# Shaping a nanobody against an L7Ae-like protein

The target is the 50S ribosomal protein L7Ae-like protein from Bacillota, a relative of a well-known family of RNA-binding proteins.

Target sequence: MALERLRKASKKVAGQKQALRAIKNGEAKVVLIARDAERHVIEPVVKEGSERQVEVIEVDNMVSLGKACGIKVKAAVAAILEE

The binder is a 119-residue nanobody, numbered sequentially along its chain rather than by an antibody scheme.

Starting nanobody: QVKLQESGGGLVQPGESLTLSCAVSVRDFNMWTLGWYRQAPGKQREMVASIAGDGSSNYLDSVKGRFTVSRDNTKNTVKLQMNSLKPEDTAIYYCNALLSILGLSFPYWGQGTQVTVSS

The site on the target combines a helix, running from Arg39 to Glu51, with neighbouring strands and loops that carry Ile33, Arg35 and the stretch from Gln53 to Val59. The nanobody's CDR3 lies along the helix, while CDR1 and the start of the framework meet the region around target Gln53.

Every structure and binding outcome here is a computed prediction, with no experiment behind it. Each candidate is built on, and compared with, the best design so far, which I call the reference.

## CDR3 on the helix

Swapped into the starting design, the Leu104 to Glu mutation is predicted to impair binding severely. The leucine rests against target Arg39, Ile42 and Glu43, whereas the mutant has no dependable bound structure. Glutamate could in principle pair with the arginine, but it probably suffers from sitting beside a hydrophobic residue and another acid.

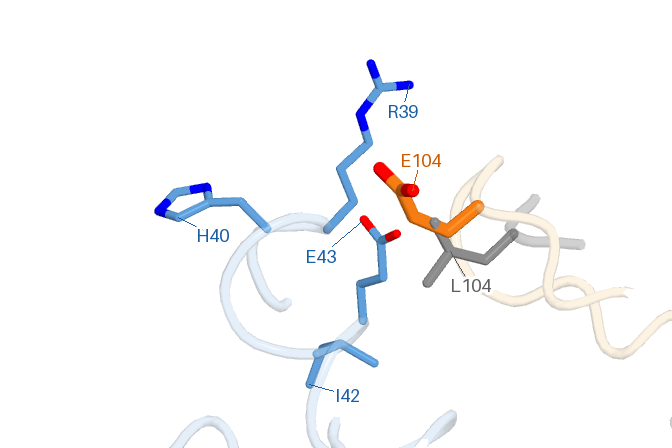
Leu104 to Glu near target Arg39, Ile42 and Glu43, with the old side chain gray, the new one orange and target residues blue. Here and below, any dashes link polar atoms that lie close in one sampled model; the text counts only contacts that most of the models share.

I'd call Leu104 to Val a heavy loser for predicted binding. Again, no convincing complex emerges. Valine is hydrophobic but shorter and branched nearer the backbone, which suggests that leucine's reach and shape matter too.

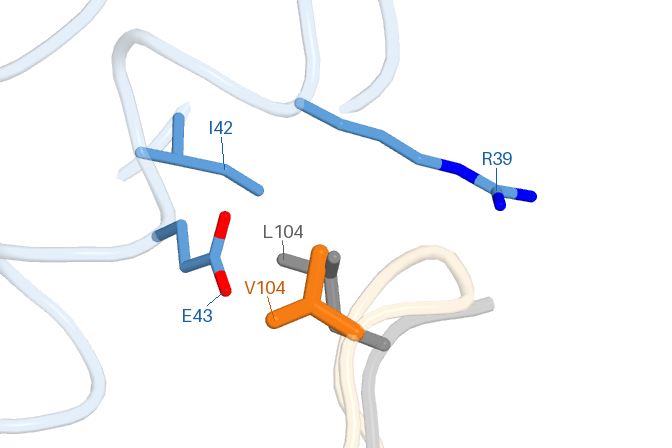
Leu104 to Val beside target Arg39, Ile42 and Glu43.

## CDR1 and the strand edge

The candidate combining Arg27 to Ala with Met31 to Arg performs better than the reference in the model. Ala27 still touches target Gln53, but gives up the arginine's hydrogen bond there and its salt bridge to Glu55. Where Met31 had no lasting contact, Arg31 hydrogen-bonds to the backbone of target Val56 and pairs with Glu58. The positive charge may be better placed here, though this pair cannot separate the two effects. Both mutations enter the reference, which now has binder Asp28 close to the like-charged target Glu55.

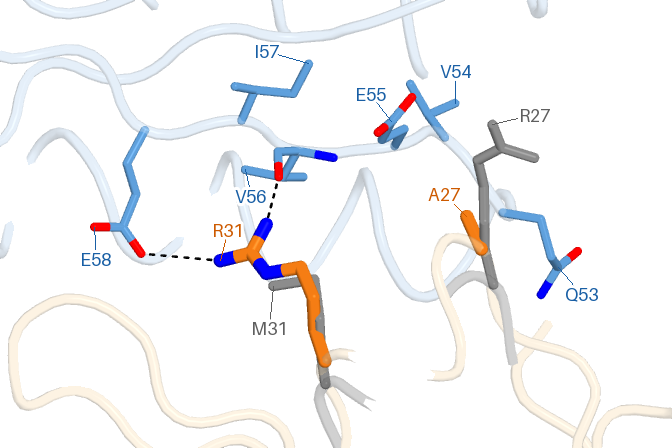
Arg27 to Ala and Met31 to Arg along target Gln53 to Glu58.

## Along the CDR3 loop

Predicted affinity after Leu104 to Tyr plus Phe106 to Gly is sharply reduced. Phe106 normally covers target Glu43, Val46 and Lys47, and this candidate cannot be placed reliably. Glycine removes that cover and adds flexibility, but the bulkier tyrosine may share the blame.

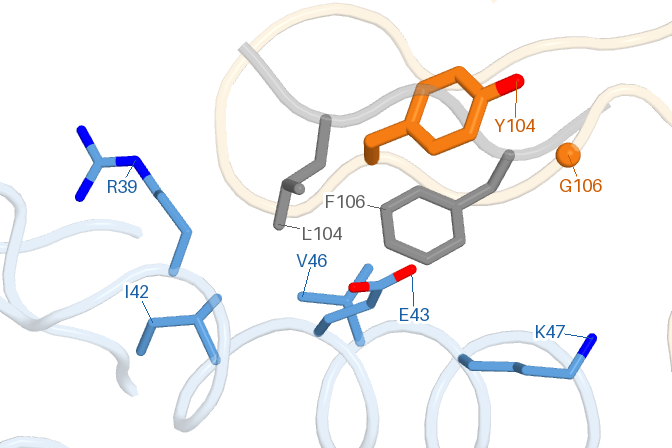
Leu104 to Tyr and Phe106 to Gly, laid onto the earlier design's pose, near target Arg39, Ile42, Glu43, Val46 and Lys47.

Ile101 to Gln with Leu104 to Tyr is expected to come out far behind the reference. Gln101 gains a hydrogen bond to the backbone of target Val56 but loses isoleucine's contact with Val46, while Tyr104 misses Ile42. The nanobody also repositions. Lost hydrophobic contact is a plausible cause, although neither mutation is isolated.

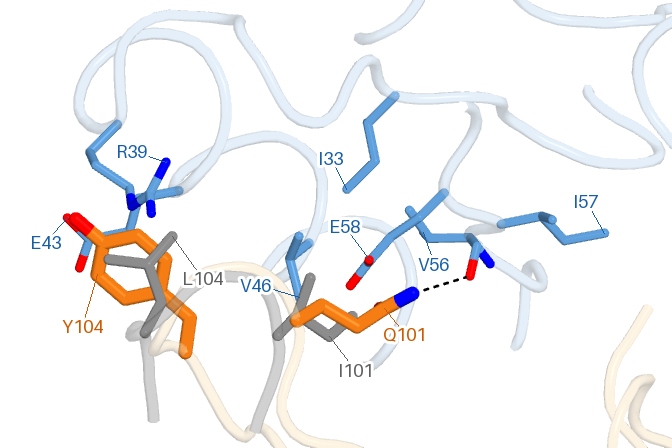
Ile101 to Gln and Leu104 to Tyr with target Arg39, Glu43, Val46, Val56 and Glu58.

Introducing Ile101 to Leu greatly lowers modelled affinity. Leucine keeps target Val46 and Glu58 and adds Ile33 and Val56, yet the binder moves, and its Gln1 loses hydrogen bonds to target Glu51 and Gln53. Isoleucine's branching may help set the loop's shape. More local contact need not make a better interface.

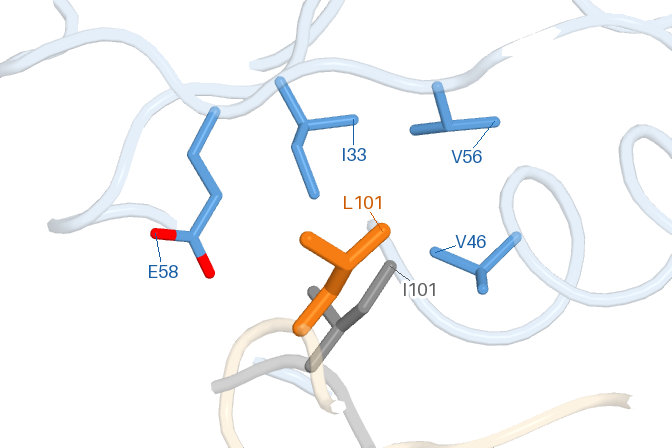
Ile101 to Leu among target Ile33, Val46, Val56 and Glu58.

Placed in the reference, Leu99 to Tyr impairs predicted binding. Leucine only grazes target Val46 and Ser50, while tyrosine presses against both. New hydrogen bonds appear elsewhere, and binder Val2 leaves target Ser50. These contacts do not readily explain the loss.

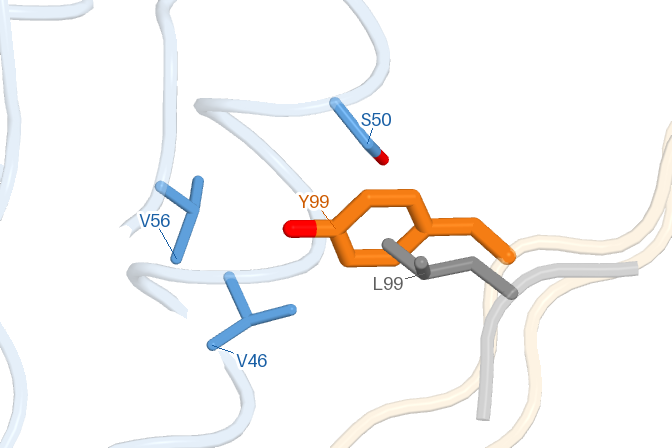
Leu99 to Tyr near target Val46, Ser50 and Val56.

## CDR1 beside target Glu55

I'd call Asp28 to Ser a winner for predicted binding. Aspartate holds a negative charge near target Glu55, whereas the neutral serine merely brushes it. With no new bond formed, relief of repulsion is the likely benefit. Ser28 joins the reference.

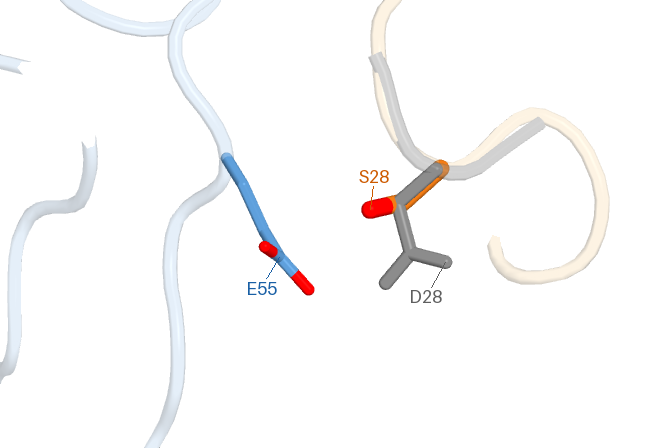
Asp28 to Ser beside target Glu55.

## The patch between helix and strands

The candidate with Ile101 to Val and Leu102 to Ala performs far worse than the reference in the prediction. Leu102 nestles among target Ile33, Arg35, Arg39, Ile42 and Glu58, with a backbone hydrogen bond to Arg39. Alanine offers only a backbone hydrogen bond to Glu58, and Val101 retains Ile33 but loses Val46 and Glu58. Binder Arg31 loses its salt bridge and Tyr108 its hydrogen bond to target Glu51. Shrinking both residues probably leaves the patch underfilled.

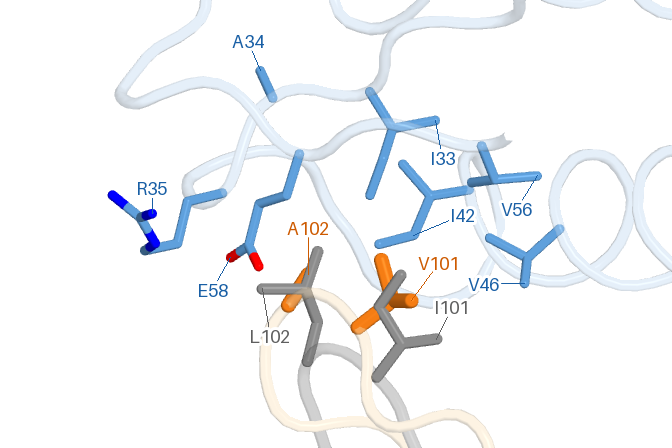
Ile101 to Val and Leu102 to Ala near target Ile33, Arg35, Ile42, Val46 and Glu58.

Computed affinity after Leu102 to Asp is reduced. Aspartate keeps the backbone hydrogen bond and forms a salt bridge with target Arg39, but leucine's packing disappears and the binder settles differently. A charge pair apparently cannot replace hydrophobic bulk here.

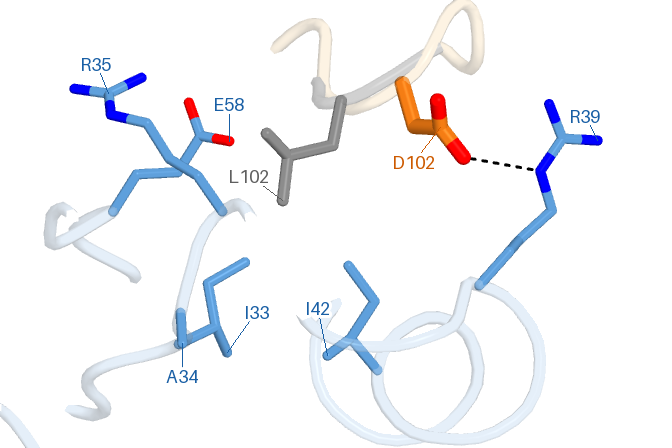
Leu102 to Asp among target Ile33, Arg35, Arg39, Ile42 and Glu58.

Val26 to Leu with Leu102 to Trp is predicted to come out ahead of the reference. Tryptophan preserves leucine's contacts and extends to target Ala34, its broad ring plausibly suiting both the isoleucines and the arginines' long side chains. Leu26 only skims target Ser50, Glu51 and Gln53, where valine skimmed Gln53. Nearby, binder Lys3 replaces Gln1 in bonding to the backbone of target Glu51, and Ala27 gains a backbone-to-backbone hydrogen bond with Ser50. Either mutation could be responsible, and both are carried forward.

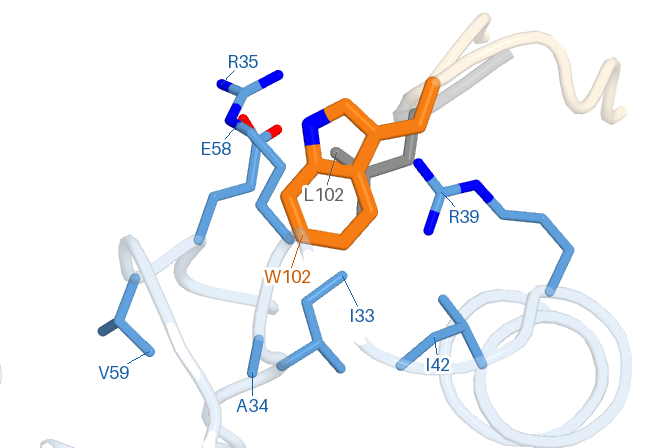
Leu102 to Trp among target Ile33, Ala34, Arg35, Arg39, Ile42 and Glu58.

## The middle of the helix

Introducing Phe106 to Thr drastically lowers predicted affinity. The ring's contacts with target Glu43, Val46 and Lys47 give way to a complex that cannot be modelled with confidence. As with the glycine candidate, a small residue seems unable to cover the valine and the carbon chains of its charged neighbours.

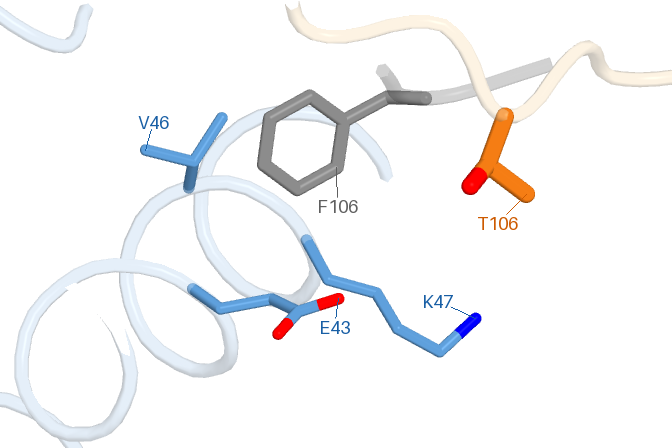
Phe106 to Thr, laid onto the earlier design's pose, beside target Glu43, Val46 and Lys47.

## CDR1 and the neighbouring contacts

Swapped into the reference, Ser28 to Asn leaves predicted binding about the same. Asparagine meets target Glu55 more fully and hydrogen-bonds to the backbone of Val56, but binder Ser25 loses its bond to target Gln53. These changes may cancel, and both neutral residues avoid aspartate's repulsion. Serine stays.

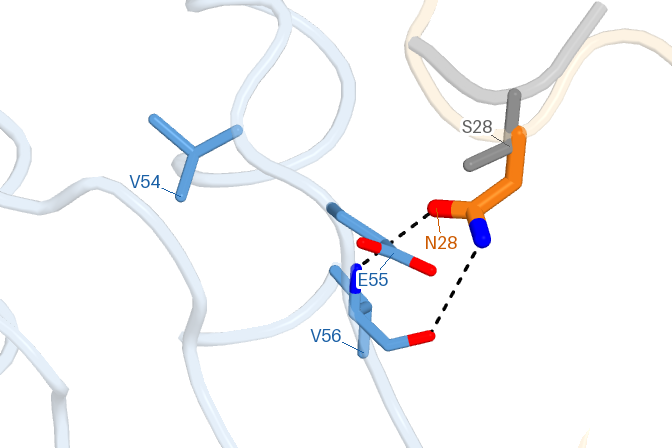
Ser28 to Asn beside target Val54, Glu55 and Val56.

I'd call Ala27 to Arg with Trp102 to Leu a clear loser, with predicted binding far weaker. Leu102 gives up target Ala34. Arg27 trades alanine's backbone bond with target Ser50 for one to Gln53, and binder Lys3 lets go of target Glu51. This pair alone cannot show which reversal is costly.

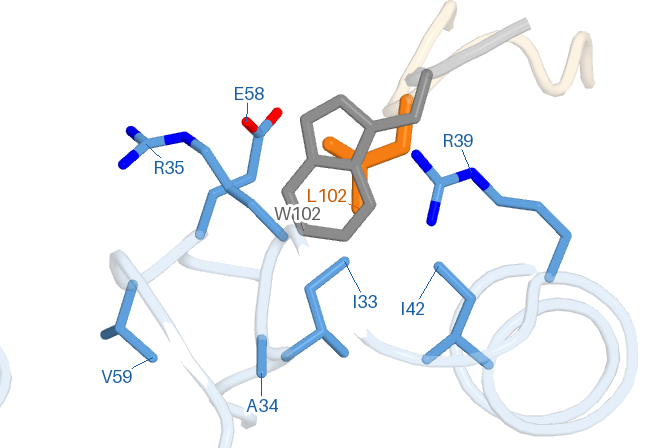
Trp102 to Leu among target Ile33, Ala34, Arg35, Arg39, Ile42 and Glu58.

With only Ala27 to Arg, the modelled candidate performs far worse than the reference. The same bonds to target Ser50 and Glu51 vanish, and arginine does not recover its original salt bridge to Glu55. A small side chain probably lets CDR1's backbone approach the helix end. Since this mutation suffices for a large loss, the preceding pair says little about tryptophan's own worth.

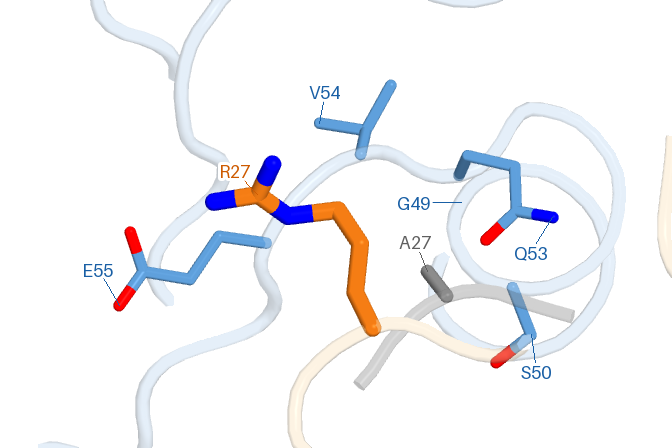
Ala27 to Arg near target Ser50, Gln53, Val54 and Glu55.

Predicted affinity after Arg31 to Gly is reduced. The hydrogen bond to target Val56 and the salt bridge to Glu58 both go, leaving no stable contact, as with the original methionine. The binder shifts, and its Lys3 and Ser25 lose their bonds. Arginine appears to anchor CDR1 to the strand.

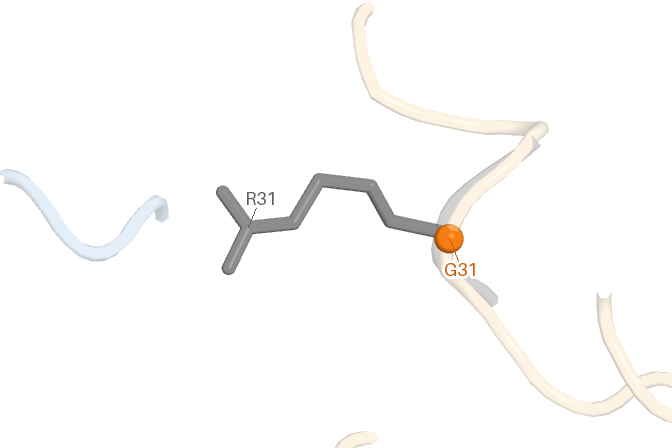
Arg31 to Gly, with the old binder laid onto the new pose and no target residue close enough to draw.

Leu26 to Phe is expected to fall far behind the reference. Both residues touch the target only lightly, but with phenylalanine the nanobody repositions, breaking the bonds from its Lys3 and Ser25 to target Glu51 and Gln53. The effect is probably indirect, with the ring disturbing how CDR1 sits.

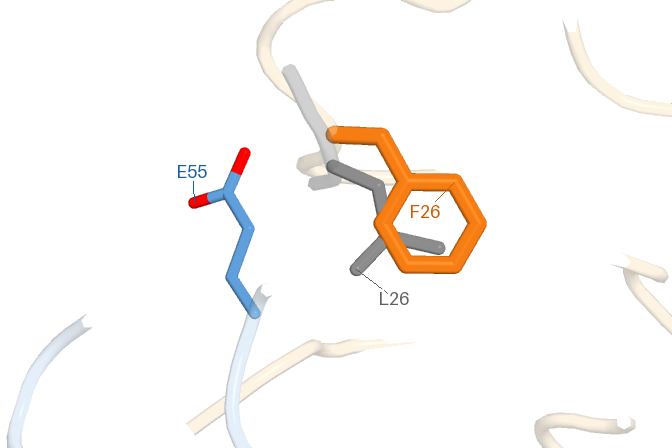
Leu26 to Phe near target Glu55, with the old binder laid onto the new pose.

## What this target wants

The best design carries Val26 to Leu, Arg27 to Ala, Asp28 to Ser, Met31 to Arg and Leu102 to Trp. It is predicted to bind far better than the start, with a confidently modelled interface.

Final nanobody: QVKLQESGGGLVQPGESLTLSCAVSLASFNRWTLGWYRQAPGKQREMVASIAGDGSSNYLDSVKGRFTVSRDNTKNTVKLQMNSLKPEDTAIYYCNALLSIWGLSFPYWGQGTQVTVSS

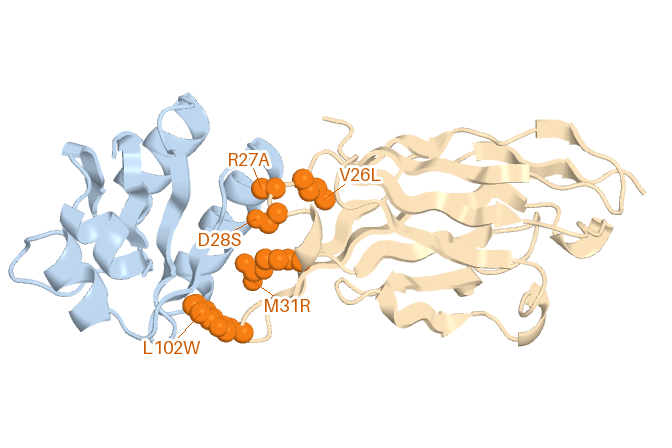
The final complex, with the target pale blue, the binder pale orange and side chains that differ from the start as orange spheres.

The predictions favor a hydrophobic CDR3 with closely matched shapes: Ile101 against target Val46, a large nonpolar residue at 102 between target Ile33 and Ile42, Leu104 beside target Arg39 and Glu43, and Phe106 across the helix. Tryptophan at 102 belongs to the best design, though its gain is never separated from that of Leu26.

In CDR1, they favor a small residue at 27 near target Ser50, a neutral one at 28 near Glu55, and Arg31 reaching Val56 and Glu58. Binder Lys3, Ser25 and Tyr108 complete the interface with hydrogen bonds to target Glu51 and Gln53.

They disfavor acids at binder positions 28, 102 and 104, small residues at 106, arginine at 27, and the aromatic rings tried at 26 and 99. Even conservative swaps at 101 and 104 are predicted to be costly.